Nanobody variants against a GNAT family acetyltransferase

The target, a GNAT family acetyltransferase from Eubacteriales: MEEEILQIEELSINAFPAILTELYDGWILRYSNGYTYRGNSINPLYSSTIDLENKIDYCEDKYFKKGLPCIYKMTENAAEGLDTCLEKRGYTIEKSADIMVCEIDKSTVSQLQDVNISMDMTDEWLEGFLNLNEIIEESIKSTVKTMLSNIQNPVICVNINEGDTMIACGLGVLENRKIGLYDIIVMEQYRCKGLGGKICKEIIDQGIKNGADMAYLQVTSLNEQAVRLYNSLGFKKLYTYWYRVKKVI

The starting nanobody binder, numbered sequentially rather than by an antibody scheme: QLQLVESGGGLVQAGGSLRLSCTASGRSTQEGWFRQGPGKEREFVASINLIIGSTYYADSVKGRFTISRDNAKNTLYLQMNSLKSEDTAVYYCAKGEGDDGFGSPRRQSIYSVWGKGTRVTVSS

Computed backbone of the complex, before any changes:
């Protein structure tokens, strides 16, 4: 359990890389222009040698100096006392999500139908992804493109089109025999037609073909529809993470 | 308990101003205003990220509308200046947790709680 959580946390960092990453005494500090919790958080994954209060002071100085909030991505594996210490310092829990996993068996390979696949992040897929997410602002587009280009592991880009229009997409990232499912998006008017499931099944199938023995994803606890979909695909909750946040002073 | 209570709508002449408010109890990290004009789909107006303080505006309202928040009162505001007849709509406030991953403050799906709306009519 503890080792599996750490493994998936490392996979998740590599699959959603920040623009800048700093290592600090077992903590991973991430910066992406303030865009997203994932890309702008401290991940306290490893053991520390520096006094906890001093480390927190140091991190606050780093982030506040940049005009950024100080955000910790917490799991049950975090060092004892860290969450309590953050709470005492005014950090509030702002968001939580579940990591769900699915053991992969070769007998579960689905048929490939009506789904486009690329092992490269093509300009066409990327523009469709941006459009589906309604990412219009150039500064945000630039940030997203940079972060996606920083992925160093094999990707699986999947989409479904109607005519020339992308109506659903998803991203798979393969590392260490695990396939991570990311950025599953279905155009609103095409929801509840099984497209999300098709996207997920295709990513998993490509993962199997490339040696994956497990699939994983993250989903906010509040997204009941997505959770039902993932349960129907055989995913089960493994652990929860939450963000401890202190706003810019 | 998340509750959204909107106020400040009404009839105003073109070129005039209104300030909408929305009391938003409970926690959220992304709050915004949307509007639905006669015969139109609901569209994005403005949003604010409560963690980093960034603001976003639809092109049609940039320079005329200002979104702000009073954190002590848990109240979201939309100051609307230089109103035009095309600003006539029902205005909705909305709140949600914002993006954990990639996303846009313009997307309605990231907002989980919505107000009932307040009507703004801009007369020529």
């Amino acid at each position: 359990m503890e080792e599996e959580i750490l493994q998936i946390e490392e996979l998740s960092i590599n699959a959603f890389p920040a623009i800048l990453t700093e290592l600090y005494d077992g903590w991973i500090l991430r910066y992406s222009n303030g865009y997203t919790y994932r890309g702008n958080s401290i991940n306290p994954l490893y053991s520390s040698t520096i006094d906890l209060e001093n480390k927190i002071d140091y991190c606050e100085d780093k982030y506040f100096k940049k005009g950024l909030p100080c955000i910790y991505k917490m799991t049950e594996n975090a060092a004892e006392g860290l969450d309590t210490c953050l709470e005492k310092r005014g950090y509030t829990i702002e968001k939580s999500a579940d990591i769900m996993v699915c053991e992969i068996d070769k007998s579960t390979v689905s048929q490939l139908q009506d789904v486009n696949i690329s092992m490269d992040m093509t300009d066409e897929w990327l523009e469709g992804f941006l459009n589906l997410n309604e990412i219009i602002e150039e500064s945000i587009k630039s940030t997203v493109k940079t972060m996606l280009s920083n992925i160093q592991n094999p990707v699986i880009c999947v989409n479904i089109n109607e005519g020339d229009t992308m109506i659903a997409c998803g991203l798979g990232v393969l590392e260490n025999r695990k396939i991570g499912l990311y950025d599953i998006i279905v155009m609103e008017q095409y929801r509840c037609k099984g497209l999300g499931g098709k996207i997920c099944k295709e990513i998993i199938d490509q993962g199997i073909k490339n040696g994956a023995d497990m699939a994983y994803l993250q989903v906010t606890s509040l997204n009941e529809q997505a959770v039902r979909l993932y349960n129907s695909l055989g995913f089960k909750k493994l652990y929860t993470y939450w963000y401890r946040v202190k706003k810019v002073i | 308990q998340l509750q959204l209570v909107e106020s400040g709508g009404g009839l105003v002449q073109a070129g005039g101003s209104l300030r909408l408010s929305c009391t938003a109890s409970g926690r959220s990290t992304q709050e915004g205003w949307f509007r639905q004009g006669p015969g139109k789909e609901r569209e994005f107006v403005a949003s604010i990220n409560l963690i980093i303080g960034s603001t976003y505006y639809a092109d049609s309202v940039k320079g005329r509308f200002t979104i702000s928040r009073d954190n002590a009162k848990n109240t979201l505001y939309l100051q609307m200046n230089s109103l035009k007849s095309e600003d006539t709509a029902v205005y909705y406030c909305a709140k949600g947790e914002g993006d954990d991953g990639f996303g846009s403050p313009r997307r309605q799906s990231i907002y989980s709680v919505w107000g009932k709306g307040t009507r703004v009519t801009v007369s020529s």

All structures and outcomes here are computed predictions, not measurements, and real binding may differ.

Problem: Suppose the binder has aspartate in place of Gly101. Would that be an upgrade for binding?

Solution: No, the prediction is more of a wash, and Gly101 stays. Glycine only grazes the target's Phe16, Thr36 and Arg38. Aspartate puts a negative charge near the target's Asp183, with no evident net cost.

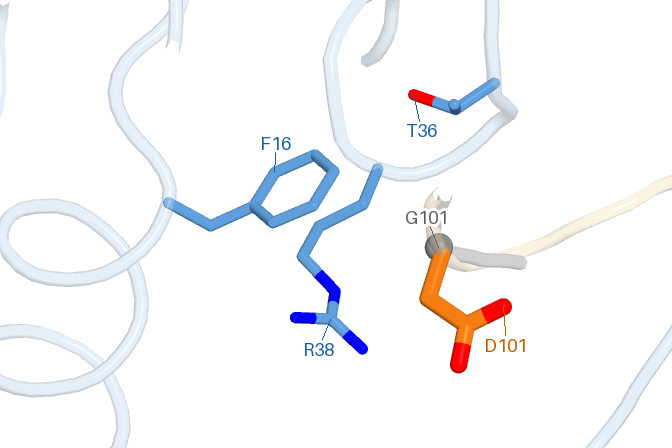
Aspartate (orange) in place of Gly101 (gray), with the target's Phe16, Thr36 and Arg38 in blue. Throughout, dashed lines are the polar contacts of just the one model drawn; the text follows the consensus of the predictions, so the two can differ.

Problem: True or false: isoleucine in place of Gln30, with valine in place of Gly98, would boost affinity.

Solution: True, predicted affinity goes up, making this the best design so far. Val98 rests against the target's Tyr37 and forms a backbone hydrogen bond to its Lys95, which glycine only brushed. Position 30 makes no lasting contact either way, so valine seems the likelier contributor, though neither change is tested alone.

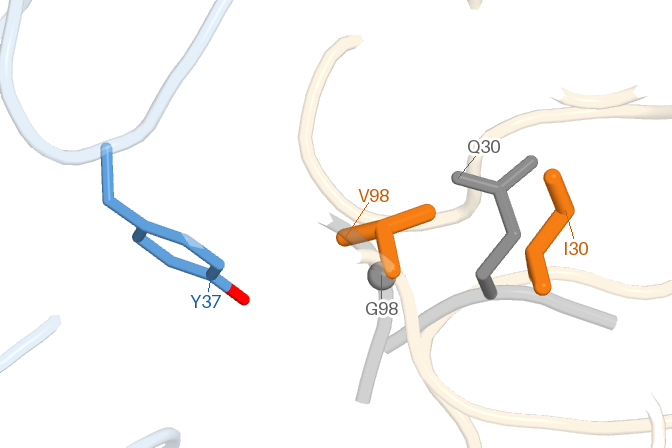
Valine in place of Gly98 and isoleucine in place of Gln30, with the target's Tyr37.

Problem: Could tryptophan in place of Tyr56 cost the binder some grip?

Solution: Yes, the modelled grip loosens, so Tyr56 stays. Tyrosine lies against the target's Ile140, while tryptophan reaches its Glu137 as well. The contacts do not explain the loss.

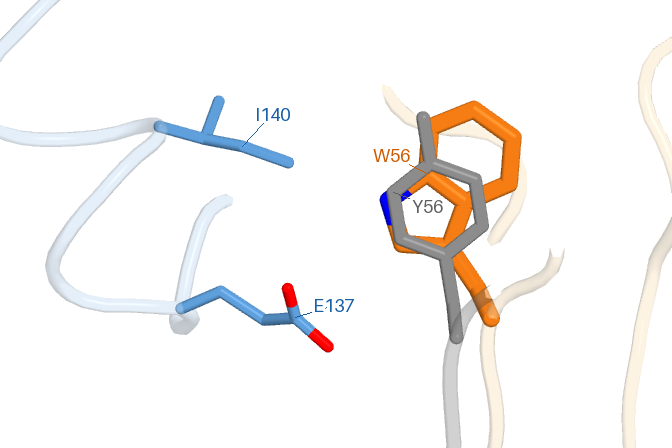
Tryptophan in place of Tyr56, with the target's Glu137 and Ile140.

Problem: What is the effect on binding of leucine in place of Arg107?

Solution: Negative, by a large predicted margin, so Arg107 stays. Arginine hydrogen-bonds to the target's Asn133 and leans on it and on Glu134. With leucine, the binder cannot be placed reliably, perhaps because a hydrocarbon side chain cannot supply those bonds.

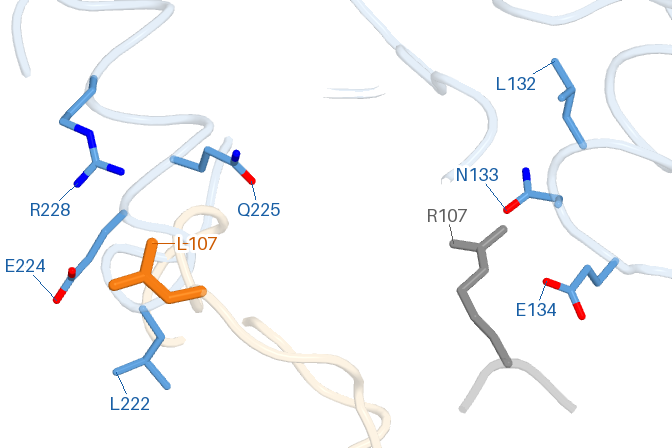
Leucine in place of Arg107, overlaid on the earlier pose, with the target's Asn133 and Glu134.

Problem: Suppose the binder has tyrosine in place of Phe102. Would that be an upgrade?

Solution: No, predicted binding is about level, and Phe102 stays. Phenylalanine nestles in a largely hydrophobic target pocket formed by Phe16, Tyr35, Phe129, Val144, Met147, Leu148 and Asp183. Tyrosine keeps all these contacts except Tyr35, suggesting that its hydroxyl fits but adds little.

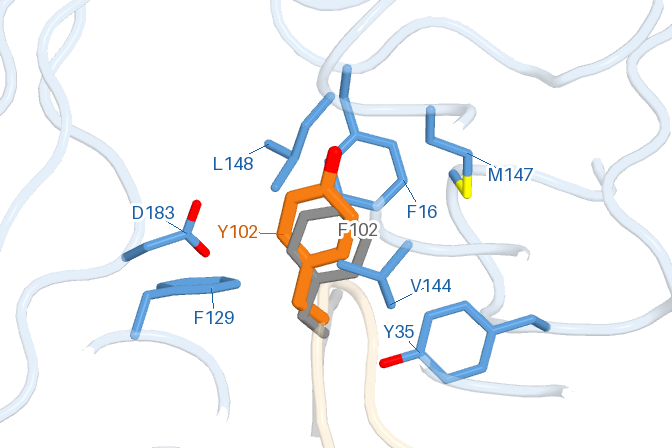
Tyrosine in place of Phe102, with the target's Phe16, Tyr35, Phe129 and Asp183.

Problem: True or false: isoleucine in place of Phe102, with valine in place of Arg106, would boost affinity.

Solution: False; computed affinity falls steeply, and neither is kept. Isoleucine no longer reaches the target's Tyr35, Met147 or Asp183. Valine gives up arginine's contact with the target's Ile136 and its salt bridge to Glu137, and the whole binder shifts. Either change could be responsible.

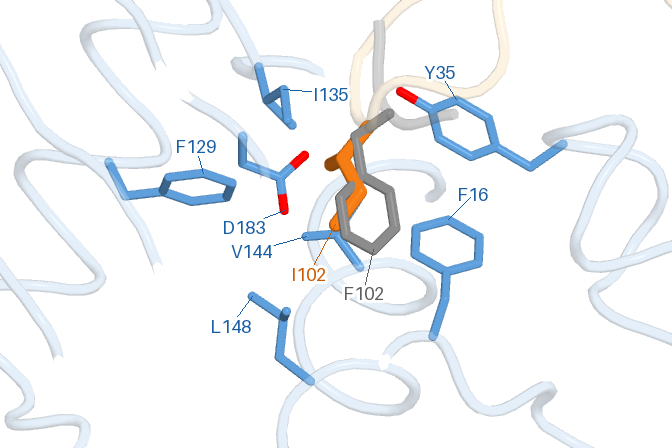
Isoleucine in place of Phe102, with the target's Phe16, Phe129, Val144 and Leu148.

Problem: Could glutamate in place of Arg27, with asparagine in place of Phe102, cost some grip?

Solution: Yes, the predicted grip loosens greatly, and both are dropped. No dependable arrangement of the complex emerges. Arg27 forms a salt bridge with the target's Glu94, which glutamate might repel, and small, polar asparagine seems ill suited to the pocket phenylalanine fills. Their effects cannot be separated.

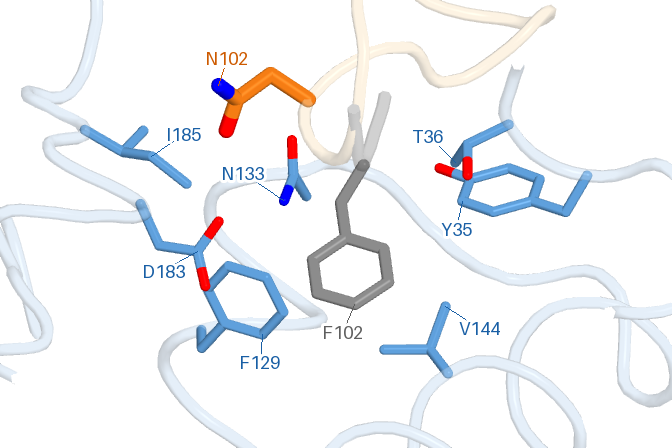
Asparagine in place of Phe102, with the target's Tyr35, Phe129, Val144 and Asp183.

Problem: What is the effect of tyrosine in place of Gly101, with tryptophan in place of Phe102?

Solution: Negative for predicted binding, so neither is kept. Tyr101 presses on the target's Phe16 and Arg38, Trp102 occupies the pocket, and both hydrogen-bond to the target's Asp183. However, the binder's Asp100 loses its salt bridge to the target's Arg38 and its hydrogen bond to Tyr241. The added bulk may disturb this neighbor.

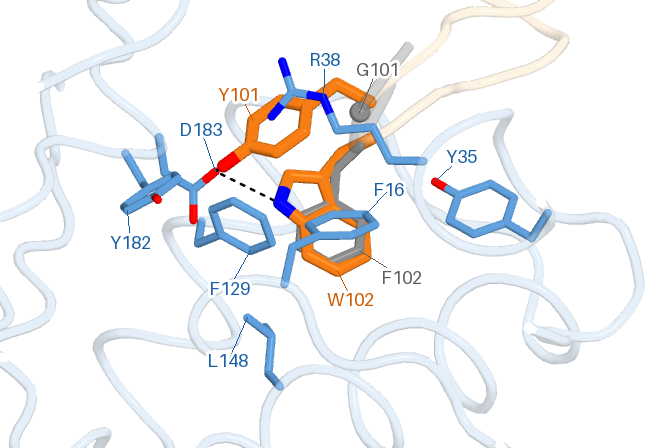
Tyrosine in place of Gly101 and tryptophan in place of Phe102, with the target's Phe16, Arg38 and Asp183.

Problem: Suppose the binder has tyrosine in place of Asp100. Would that be an upgrade?

Solution: No, a large predicted downgrade, so Asp100 stays. Aspartate pairs its charge with the target's Arg38 and hydrogen-bonds to the target's Tyr241 and Tyr243. A bulky, neutral ring probably cannot reproduce that network, and the binder's placement becomes uncertain.

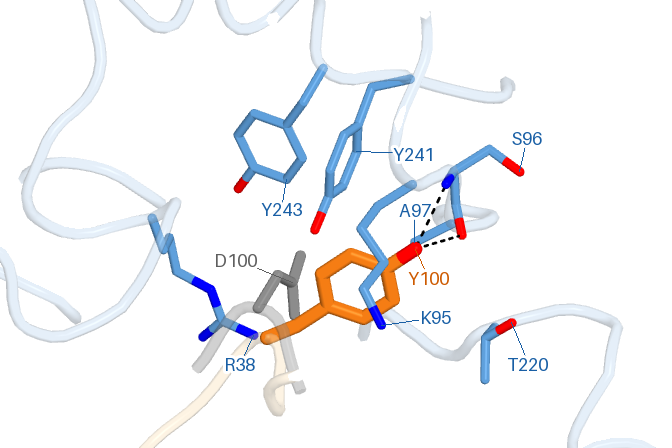
Tyrosine in place of Asp100, with the target's Arg38, Tyr241 and Tyr243.

Problem: True or false: threonine in place of Asp100 would boost affinity.

Solution: False; expected affinity goes down, and aspartate remains. Threonine preserves the backbone hydrogen bonds to the target's Tyr37 and Arg38, but loses the salt bridge and the bonds to Tyr241 and Tyr243. This suggests that the carboxylate itself matters.

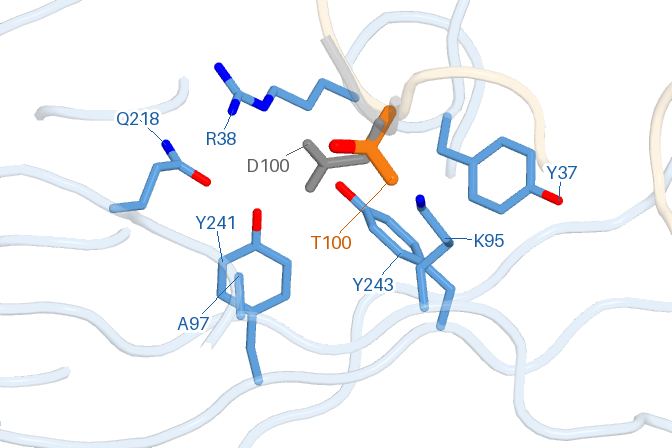
Threonine in place of Asp100, with the target's Tyr37, Arg38, Tyr241 and Tyr243.

Problem: Could asparagine in place of Leu50, with glycine in place of Asp100, cost some grip?

Solution: Yes, the modelled grip loosens sharply, and neither is kept. Of aspartate's network, glycine retains only a backbone hydrogen bond to the target's Arg38. Position 50 also loses its backbone bond to the target's Lys247, so both changes may contribute.

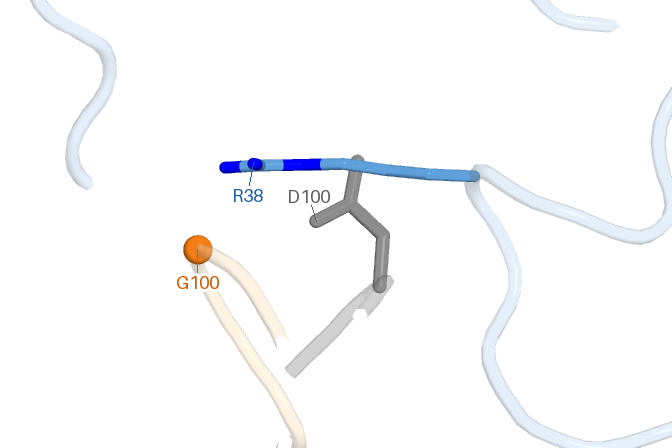
Glycine in place of Asp100, with the target's Arg38 and the old binder overlaid on the new pose.

Problem: What is the effect of asparagine in place of Thr29, with arginine in place of Asp100?

Solution: Strongly negative for computed binding, so both are dropped. The binder finds no convincing position. Thr29 only skims the target's Tyr37 and Glu94, whereas arginine would reverse the charge facing the target's Arg38. Repulsion is plausible, though this pair does not isolate it.

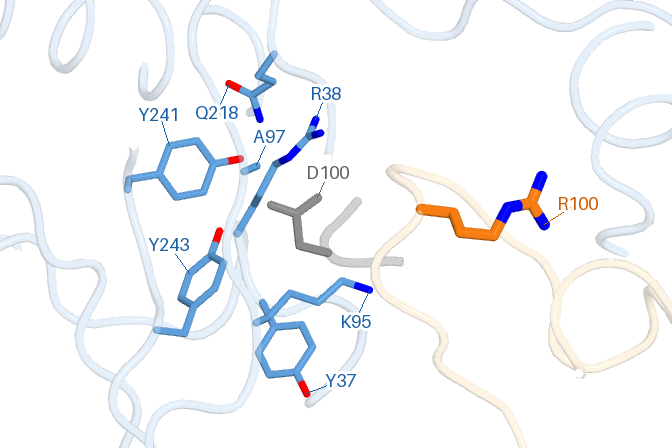
Arginine in place of Asp100, overlaid on the earlier pose, with the target's Arg38 and Lys95.

Problem: Suppose the binder has tryptophan in place of Gly103. Would that be an upgrade?

Solution: Yes, a predicted upgrade, and it joins Ile30 and Val98 in the best design so far. Tryptophan keeps glycine's backbone hydrogen bond to the target's Tyr35 and also lies against that residue. The added aromatic contact probably outweighs Val98 losing touch with the target's Tyr37.

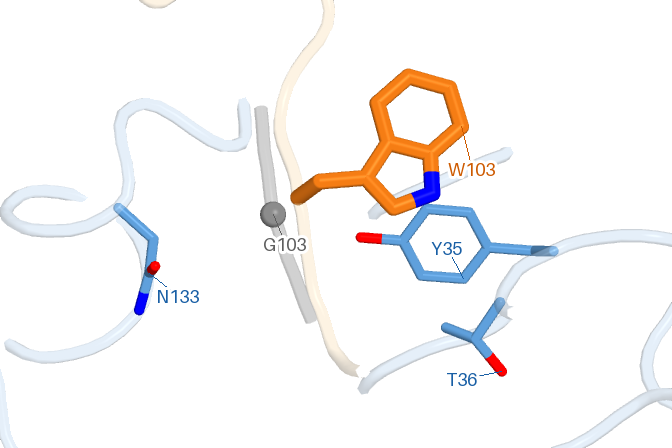
Tryptophan in place of Gly103, with the target's Tyr35, Thr36 and Asn133.

Problem: True or false: lysine in place of Asp100 would boost affinity.

Solution: False; predicted affinity drops, and Asp100 stays. Lysine holds the backbone bonds and lies along the target's Lys95, Tyr241 and Tyr243. Like threonine, it lacks the salt bridge and side-chain hydrogen bonds, which packing apparently cannot replace.

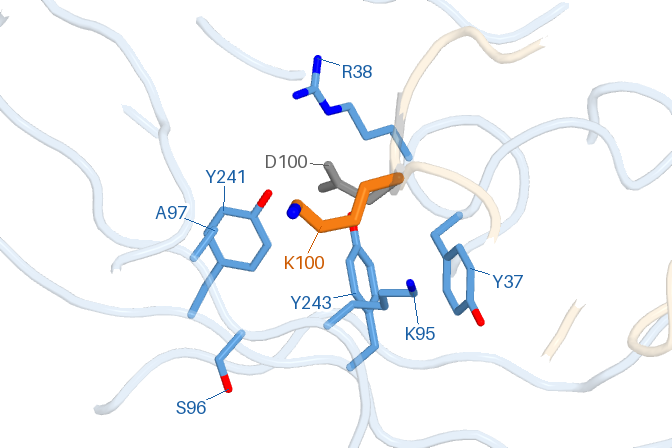
Lysine in place of Asp100, with the target's Arg38, Lys95, Tyr241 and Tyr243.

Problem: Could phenylalanine in place of Gly101, with glutamine in place of Ser104, cost some grip?

Solution: Yes, the computed grip loosens greatly, and neither is kept. Phe101 presses on the target's Phe16 and Arg38, while the binder's Asp100 loses its backbone bond with the target's Tyr37. Gln104 hydrogen-bonds to the target's Glu134, but no longer to its backbone as serine does. Either larger residue may strain the loop.

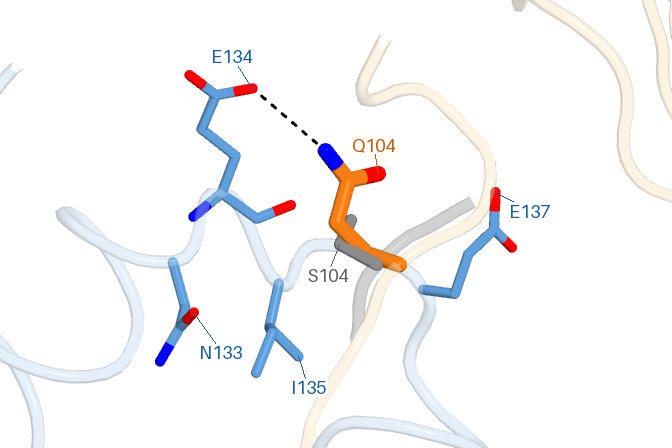
Glutamine in place of Ser104, with the target's Glu134 and Ile135.

Problem: What is the effect of phenylalanine in place of Ile52, with tyrosine in place of Arg106?

Solution: Positive for predicted binding, and both are kept. Phe52 retains isoleucine's contacts with the target's Gly34 and Pro69 and adds Thr36, Asn40 and Ile71. Tyr106 forfeits the salt bridge to the target's Glu137 but rests against it and Ile136. Broader packing may explain the gain, though neither change can be credited alone.

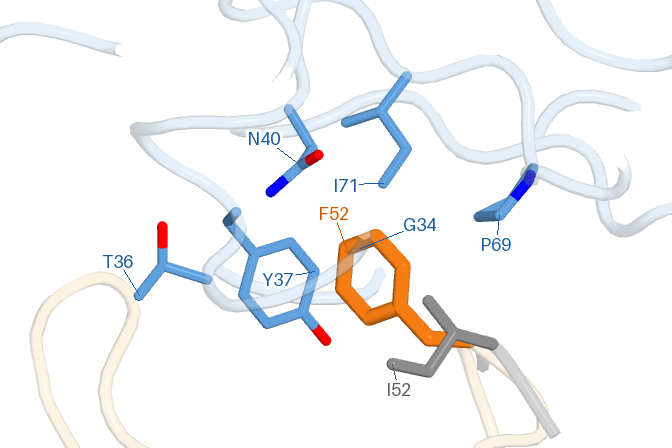
Phenylalanine in place of Ile52, with the target's Gly34, Thr36, Asn40, Pro69 and Ile71.

The best design overall carries Ile30, Phe52, Val98, Trp103 and Tyr106. It has a confidently modelled interface and is predicted to bind far better than the start.

Its sequence: QLQLVESGGGLVQAGGSLRLSCTASGRSTIEGWFRQGPGKEREFVASINLIFGSTYYADSVKGRFTISRDNAKNTLYLQMNSLKSEDTAVYYCAKGEVDDGFWSPYRQSIYSVWGKGTRVTVSS

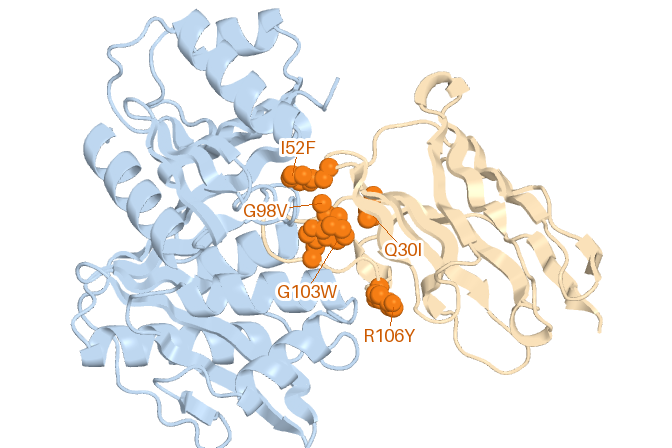
The final complex, with the target pale blue, the binder pale orange and side chains that differ from the start as orange spheres.

What does this target want from a binder? The predictions favor aspartate at binder position 100, bonding to the target's Arg38, Tyr241 and Tyr243, and phenylalanine or tyrosine at 102 to fill the hydrophobic pocket. They also favor tryptophan at 103 against the target's Tyr35, and arginine at 107 beside its Asn133. The binder's Val98 with Ile30, and Phe52 with Tyr106, are supported only as pairs.

The predictions argue against replacing the binder's Asp100, and against leucine at 107 or tryptophan at 56. Designs with a ring at 101 or a smaller, nonaromatic residue at 102 also fare worse, though each carries another change. Extra packing seems to help only where it leaves the bonds around Asp100 intact, and even then it does not guarantee a predicted gain.